Substitutions in a nanobody designed against a DUF4019 domain-containing protein

The target is a DUF4019 domain-containing protein from Gammaproteobacteria.

Target sequence: MKKLFLILTLCVSSAVWANGDSGSGAAKEWLNIVDAGNYIESWKKADSFFKSQLTESKWDAALKGVRAPLGKVISRSELSSKAHSSLPGAPDGEYLVIQYQTEFSNKKTSIETLTLSKSSGQWLPVGYFIK

Starting nanobody, numbered sequentially along the chain: QVQLVESGGGSVQPGESLRLSCQASGRDFFIISMAWYRQAPGKQRELVARIYSDGSTEYGDSAWGRFTISRDNTRNTVYLQMTSLNVEDTAVYYCNGEVLSRGLLFSFREYWGRGTQVTVSS

Backbone model:
Amino acid sequence: MKKLFLILTLCVSSAVWANGDSGSGAAKEWLNIVDAGNYIESWKKADSFFKSQLTESKWDAALKGVRAPLGKVISRSELSSKAHSSLPGAPDGEYLVIQYQTEFSNKKTSIETLTLSKSSGQWLPVGYFIK
Amino acid sequence: QVQLVESGGGSVQPGESLRLSCQASGRDFFIISMAWYRQAPGKQRELVARIYSDGSTEYGDSAWGRFTISRDNTRNTVYLQMTSLNVEDTAVYYCNGEVLSRGLLFSFREYWGRGTQVTVSS
Repeated sequence: MKKLFLILTLCVSSAVWANGDSGSGAAKEWLNIVDAGNYIESWKKADSFFKSQLTESKWDAALKGVRAPLGKVISRSELSSKAHSSLPGAPDGEYLVIQYQTEFSNKKTSIETLTLSKSSGQWLPVGYFIK
Repeated sequence: QVQLVESGGGSVQPGESLRLSCQASGRDFFIISMAWYRQAPGKQRELVARIYSDGSTEYGDSAWGRFTISRDNTRNTVYLQMTSLNVEDTAVYYCNGEVLSRGLLFSFREYWGRGTQVTVSS
């Protein structure tokens, strides 16, 4: 009599497939946190190696100084994505280095470099740098 | 590598003012904070003032109400404006920088300048 037409169209669970499994996807999720100015949350969502290198408050201060003057992200395009099995100063493992060409409202051209590690079983940030 | 170079030290009389400057140079790093420390003869090095990349500041007890830290981001330079100087302010003043190195991993580093002498005597 009712109900059947509604549930049938939602049998496709499309968004659950690659959450956090792709390095590009994990990078975009984390960058959204940073873009929103949630710098403390970005520290909390990072890999344990990153957290061992600096405190939450030092990270928050650093990103406020670097990102806030740049303004909002206007556009961001991936330039490269390179896998590494080792990085200087870190354990051997799976790493992904992604570079972006980014325009901010207050800076027309910038290069963002984001390094992810899969040591926890998920791609999590271990490095972020803006030129 | 980061290098920190202090300037502006010298000899002054009680009640006078001095402005210290410290310029950070090098490449491939983000400055988290810059600070002034001082060490008087026979005493331990102590924080005078620190300024973070977001503009927030902290002051040691010795600087209370008399010293102001400020920065010029375009030149990677930090200043210490010292006023109402007295004999107890005689010390070597050191620039300190806390940085994240540019690279694939976060690398926290701390750098020190060689120091600049401030002498307050009549």

All structures and outcomes here were predicted by computer, and none was measured in an experiment.

Phe108Leu, in the nanobody's CDR3, reduced predicted binding relative to the starting design. Phe108 had only grazed target Gln53 and Lys58, yet with leucine the complex could not be placed confidently. Such faint contacts hardly explain the loss, and the starting design remained the template.

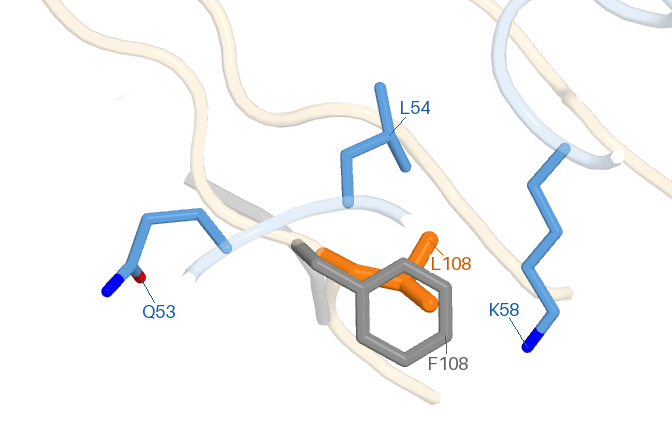
Phe108Leu beside target Gln53, Leu54 and Lys58, with the old side chain gray, the new one orange and target residues blue. In every panel, a dashed line is a polar contact in that particular model; only those that persist from model to model count as bonds in the text.

Leu104Pro, also in CDR3, came out behind in the prediction. The leucine had rested against target Leu87 and Val97 and made a backbone hydrogen bond to Thr115. The variant had no reliable pose, so any blame on proline's rigid backbone or shorter reach is an inference.

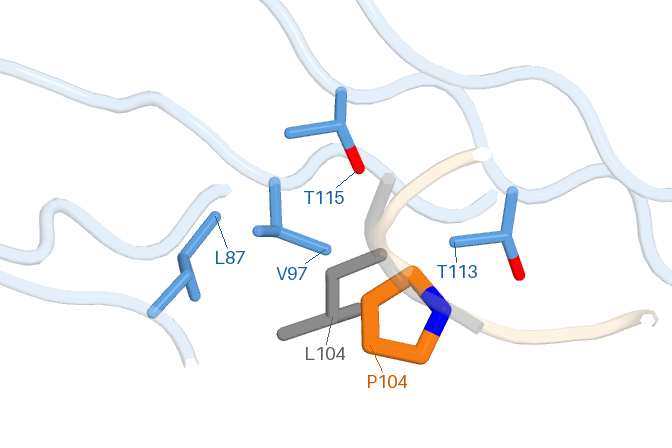
Leu104Pro with target Leu87, Val97, Thr113 and Thr115.

Tyr52Pro in CDR2 was predicted to impair binding. Tyr52 had leaned on target Ala61, whereas the variant's binding mode was uncertain. Proline may have distorted CDR2 as well as removing that contact.

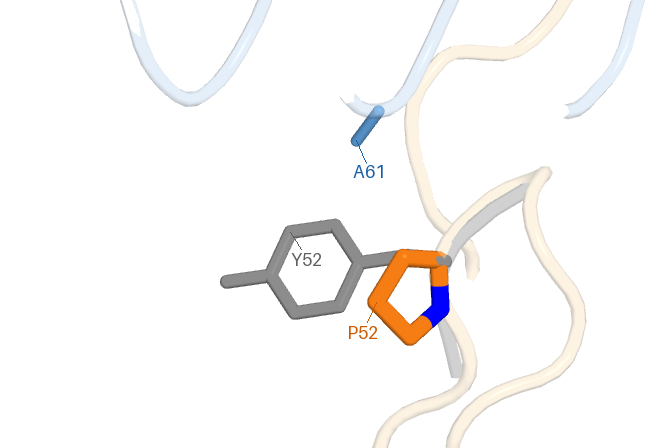
Tyr52Pro near target Ala61.

With Asp54Ser in CDR2, predicted binding was about the same. Asp54 had touched target Ala61 and Lys64. Serine yielded no trustworthy pose, leaving only weak evidence that the acidic group was dispensable. The template stayed as it was.

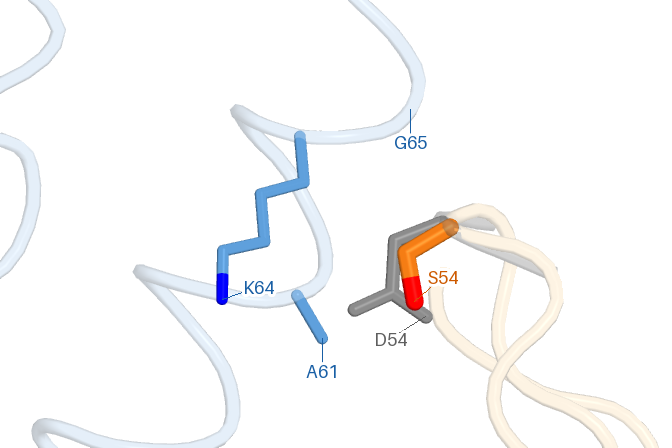
Asp54Ser with target Ala61, Lys64 and Gly65.

Asp28Val in CDR1 greatly improved the modelled interface and became the template. Neither aspartate nor valine contacted the target consistently. However, the neighbouring Phe29 gained contacts with target Val66, Phe129 and Ile130. Meanwhile CDR2 loosened its hold: Tyr52 left target Ala61, Ser53 lost its hydrogen bond to that residue's backbone, and Asp54 left target Lys64. The effect was presumably indirect, with valine favoring a CDR1 arrangement that brought Phe29 onto a hydrophobic patch.

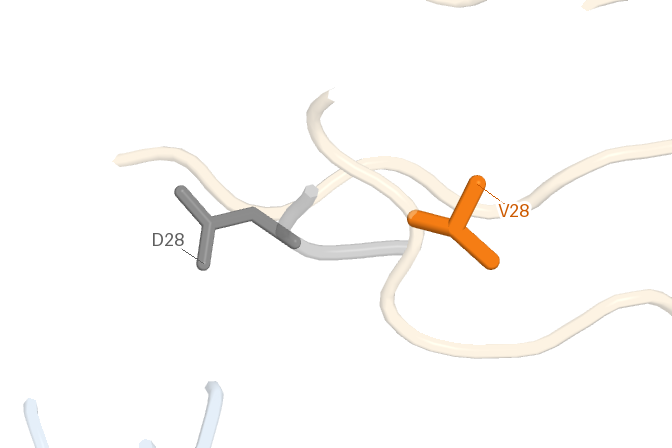
Asp28Val, with the old binder laid onto the new pose and no target residue close enough to be drawn.

Leu104Pro, made on the Val28 template, lowered predicted affinity. The backbone hydrogen bond to target Thr115 survived, so its loss was not the cause. The visible change lay in CDR1, where Phe29 lost target Ile130. Stiffening CDR3 may have subtly altered how the nanobody sat.

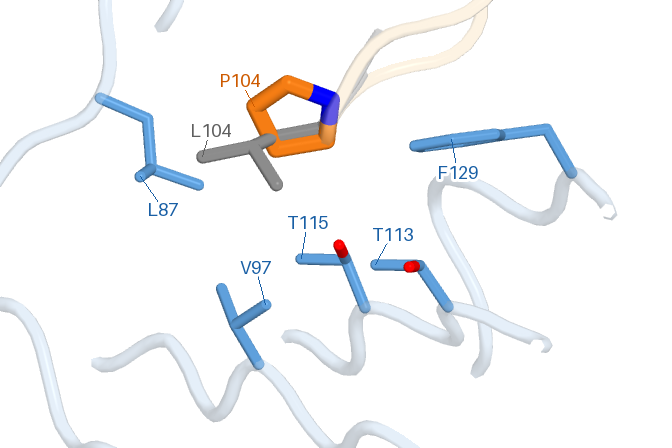
Leu104Pro with target Leu87, Val97, Thr115 and Phe129.

Phe108Leu on that same template came out ahead in the prediction and was carried forward. Here Phe108 had lain against target Leu54 and Lys58. Leucine kept only Leu54, which the nanobody's Phe106 now reached too, suggesting that the smaller side chain let the two share it. This substitution had fared poorly in the starting design, so its value apparently depended on the pose that came with Val28.

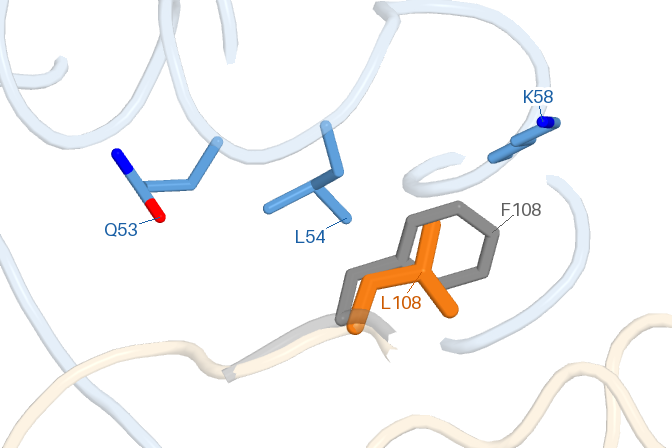
Phe108Leu with target Gln53, Leu54 and Lys58.

Gly103Asn in CDR3 left predicted binding essentially unchanged and was not kept. Both residues merely brushed target Phe129. There seemed to be room for a modest polar side chain, but nothing for it to gain.

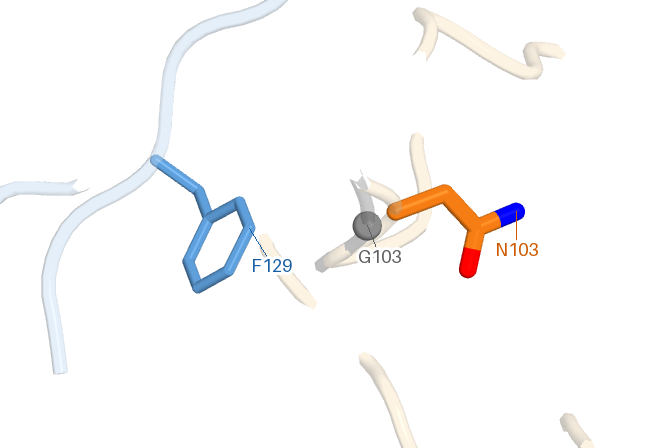
Gly103Asn next to target Phe129.

Predicted affinity was lower with Leu104Phe. Leucine had contacted target Val97, while phenylalanine also reached Leu87 and Thr113 and retained the backbone hydrogen bond to Thr115. As with proline, though, the nanobody's Phe29 lost target Ile130. Leucine may suit the fit of the whole interface better, despite the ring's extra local contacts.

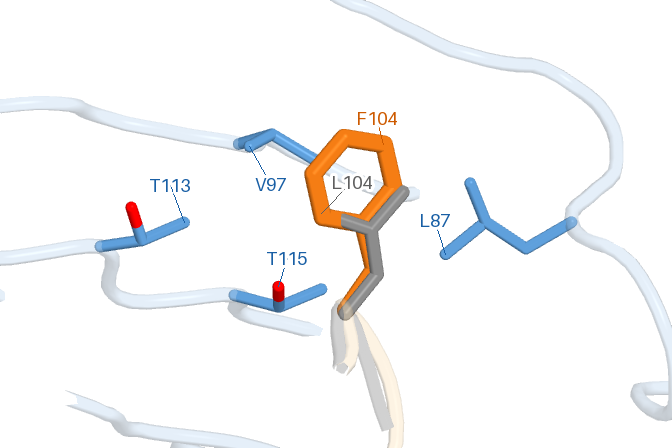
Leu104Phe among target Leu87, Val97, Thr113 and Thr115.

The modelled interface deteriorated sharply with Phe29Tyr in CDR1. Phenylalanine had nestled among target Val66, Tyr128, Phe129 and Ile130. Tyrosine kept Val66 and Phe129 but gave up the packing against Tyr128 and Ile130, instead hydrogen bonding to the Ile130 backbone. Accommodating the hydroxyl probably displaced the ring, at a cost the new bond did not repay.

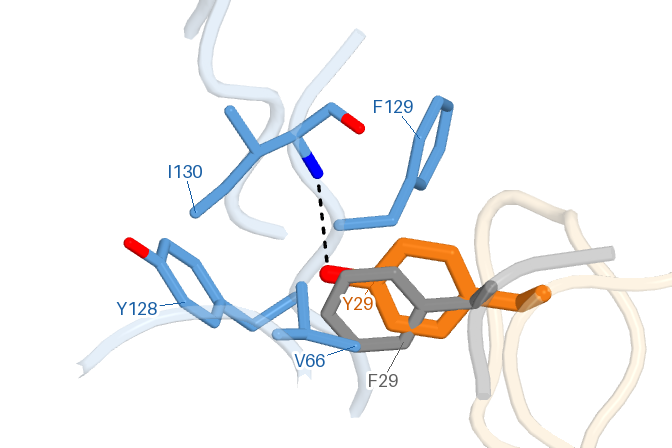
Phe29Tyr with target Val66, Tyr128, Phe129 and Ile130.

Ile32Glu in CDR1 fell far behind in the prediction. Both side chains lay against target Lys58, but glutamate formed no salt bridge, and the nanobody's Phe30 lost target Gly65. Isoleucine probably suited the lysine's hydrocarbon stem, and a second acid may have been unwelcome where the nanobody's Glu98 already paired with the charge.

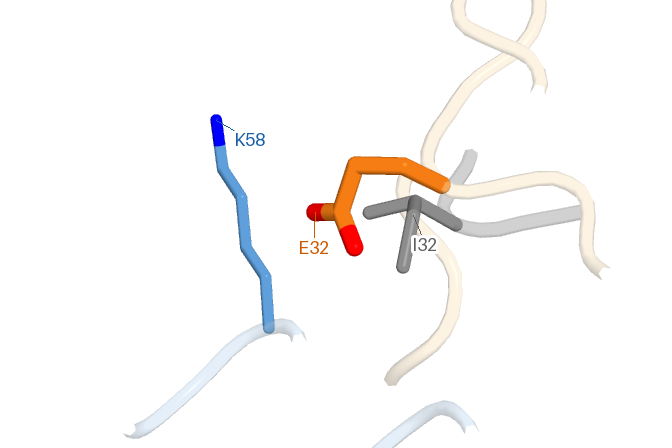
Ile32Glu beside target Lys58.

Leu105Ser in CDR3 was predicted to impair binding severely. Leu105 had occupied a hydrophobic site formed by target Phe49, Leu87, Ala90 and Val126. With serine, no dependable pose emerged. A small polar side chain would be expected to leave that site poorly filled.

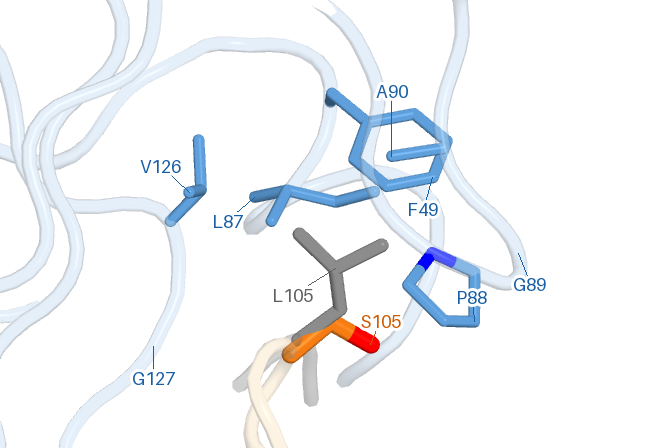
Leu105Ser with target Phe49, Leu87, Ala90 and Val126.

Gly103Phe reduced predicted binding greatly. Like glycine, the ring only skimmed target Phe129. Elsewhere the nanobody's Phe29, Leu105 and Phe106 lost target Ile130, Phe49 and Leu54, respectively. Since asparagine was tolerated, the likely problem was aromatic bulk disturbing the loop rather than a strict need for glycine.

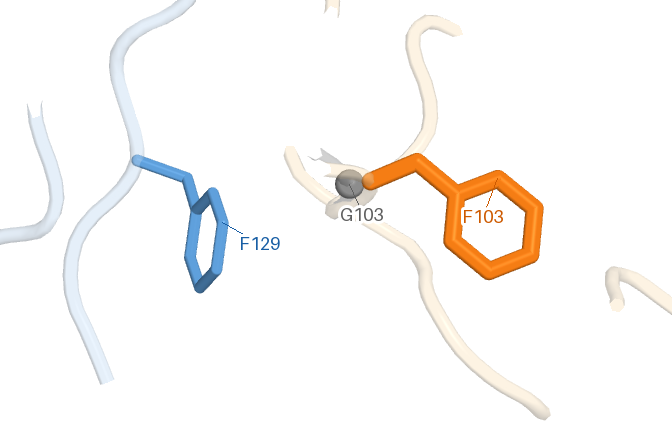
Gly103Phe next to target Phe129.

Leu105Val made no appreciable difference to predicted affinity, and the template kept leucine. Valine still contacted target Phe49, Leu87 and Ala90, though not Val126. Set against serine, this suggests that hydrophobic character mattered more than exact length. The nanobody's Phe29 also lost target Ile130 here, so that loss alone cannot account for the earlier setbacks.

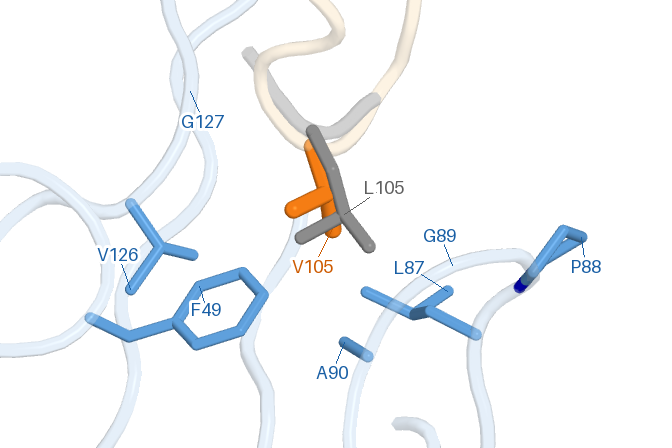
Leu105Val with target Phe49, Leu87, Ala90 and Val126.

Predicted affinity was much lower after Glu98Phe in CDR3. Glu98 had formed a salt bridge with target Lys58, whereas phenylalanine found no lasting contact. The variant probably suffered from giving up a charge pair with no packing in return.

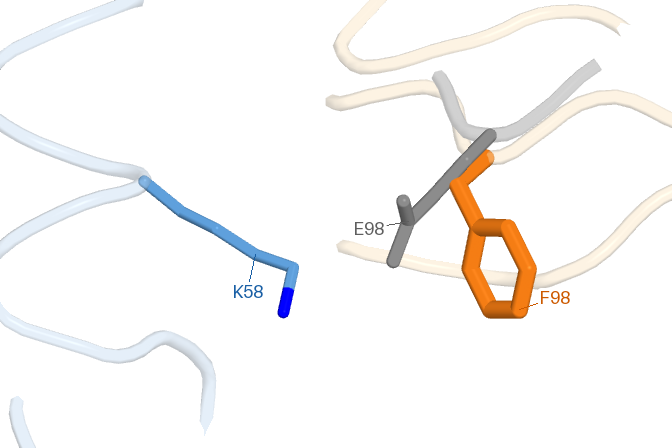
Glu98Phe near target Lys58.

Phe106Leu in CDR3 improved predicted binding and joined the template. Phenylalanine had touched target Phe50, Gln53, Leu54, Trp59, Val126, Gly127 and Tyr128. Leucine's side chain kept just the first three, while the backbone-to-backbone hydrogen bond with Val126 persisted. The nanobody's Arg102 also came close to the like-charged target Lys131. These changes do not explain the gain, although a smaller side chain may have eased crowding.

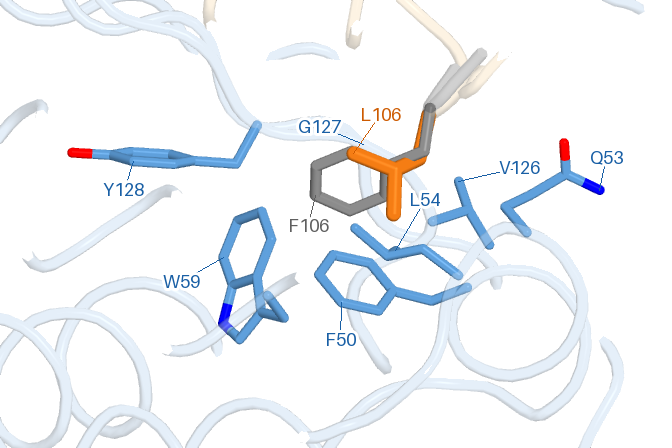
Phe106Leu with target Phe50, Gln53, Leu54, Trp59 and Val126.

With Leu108Arg, the modelled interface deteriorated greatly. Leucine's contact with target Leu54 gave way to a glancing one with Gln53. The nanobody's Phe30 lost target Gly65 and Leu100 lost target Trp59, and moving Arg102 away from target Lys131 did not compensate. A long, positive side chain was probably a poor match for Leu54, particularly with target Lys58 nearby.

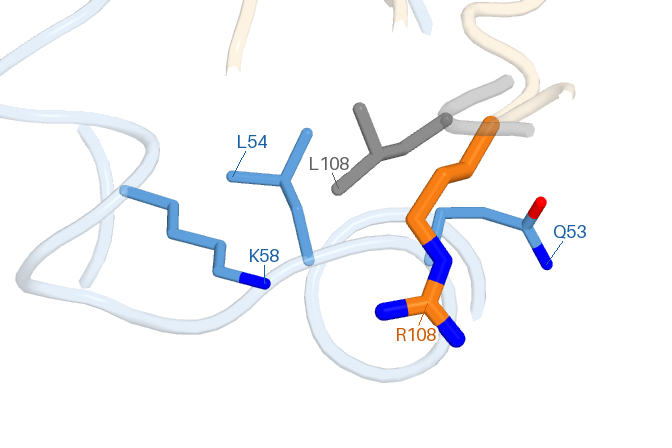
Leu108Arg with target Gln53, Leu54 and Lys58.

The best design was therefore Asp28Val + Phe106Leu + Phe108Leu. It came out far ahead of the starting nanobody in the prediction, with a confidently modelled interface.

Final sequence: QVQLVESGGGSVQPGESLRLSCQASGRVFFIISMAWYRQAPGKQRELVARIYSDGSTEYGDSAWGRFTISRDNTRNTVYLQMTSLNVEDTAVYYCNGEVLSRGLLLSLREYWGRGTQVTVSS

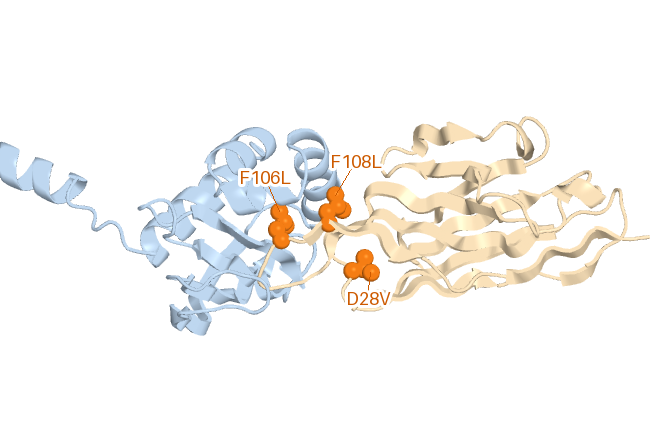
The whole final complex, with the target pale blue, the binder pale orange and the side chains that differ from the start as orange spheres.

For this target, the predictions favor a largely hydrophobic interface made by CDR1 and CDR3. In CDR1, they favor Phe29 against target Val66 and Tyr128 to Ile130, apparently helped by valine at position 28. Phe30 covers the target helix from Ala61 to Val66, and Ile32 lies along target Lys58, whose charge is best met by the nanobody's Glu98.

In CDR3, the favored side chains are mostly aliphatic: Leu100 at target Leu54 and Trp59, Leu104 at Val97, leucine or valine at position 105 among Phe49, Leu87 and Ala90, and Leu106 and Leu108 around Leu54. Backbone hydrogen bonds from nanobody positions 104 and 106 to target Thr115 and Val126 accompany this packing.

The predictions argue against proline at nanobody positions 52 and 104, phenylalanine at 98, 103 and 104, tyrosine at 29, serine at 105, glutamate at 32 and arginine at 108. Overall, they favor nonpolar side chains that fit their sites over those that simply touch more of the target.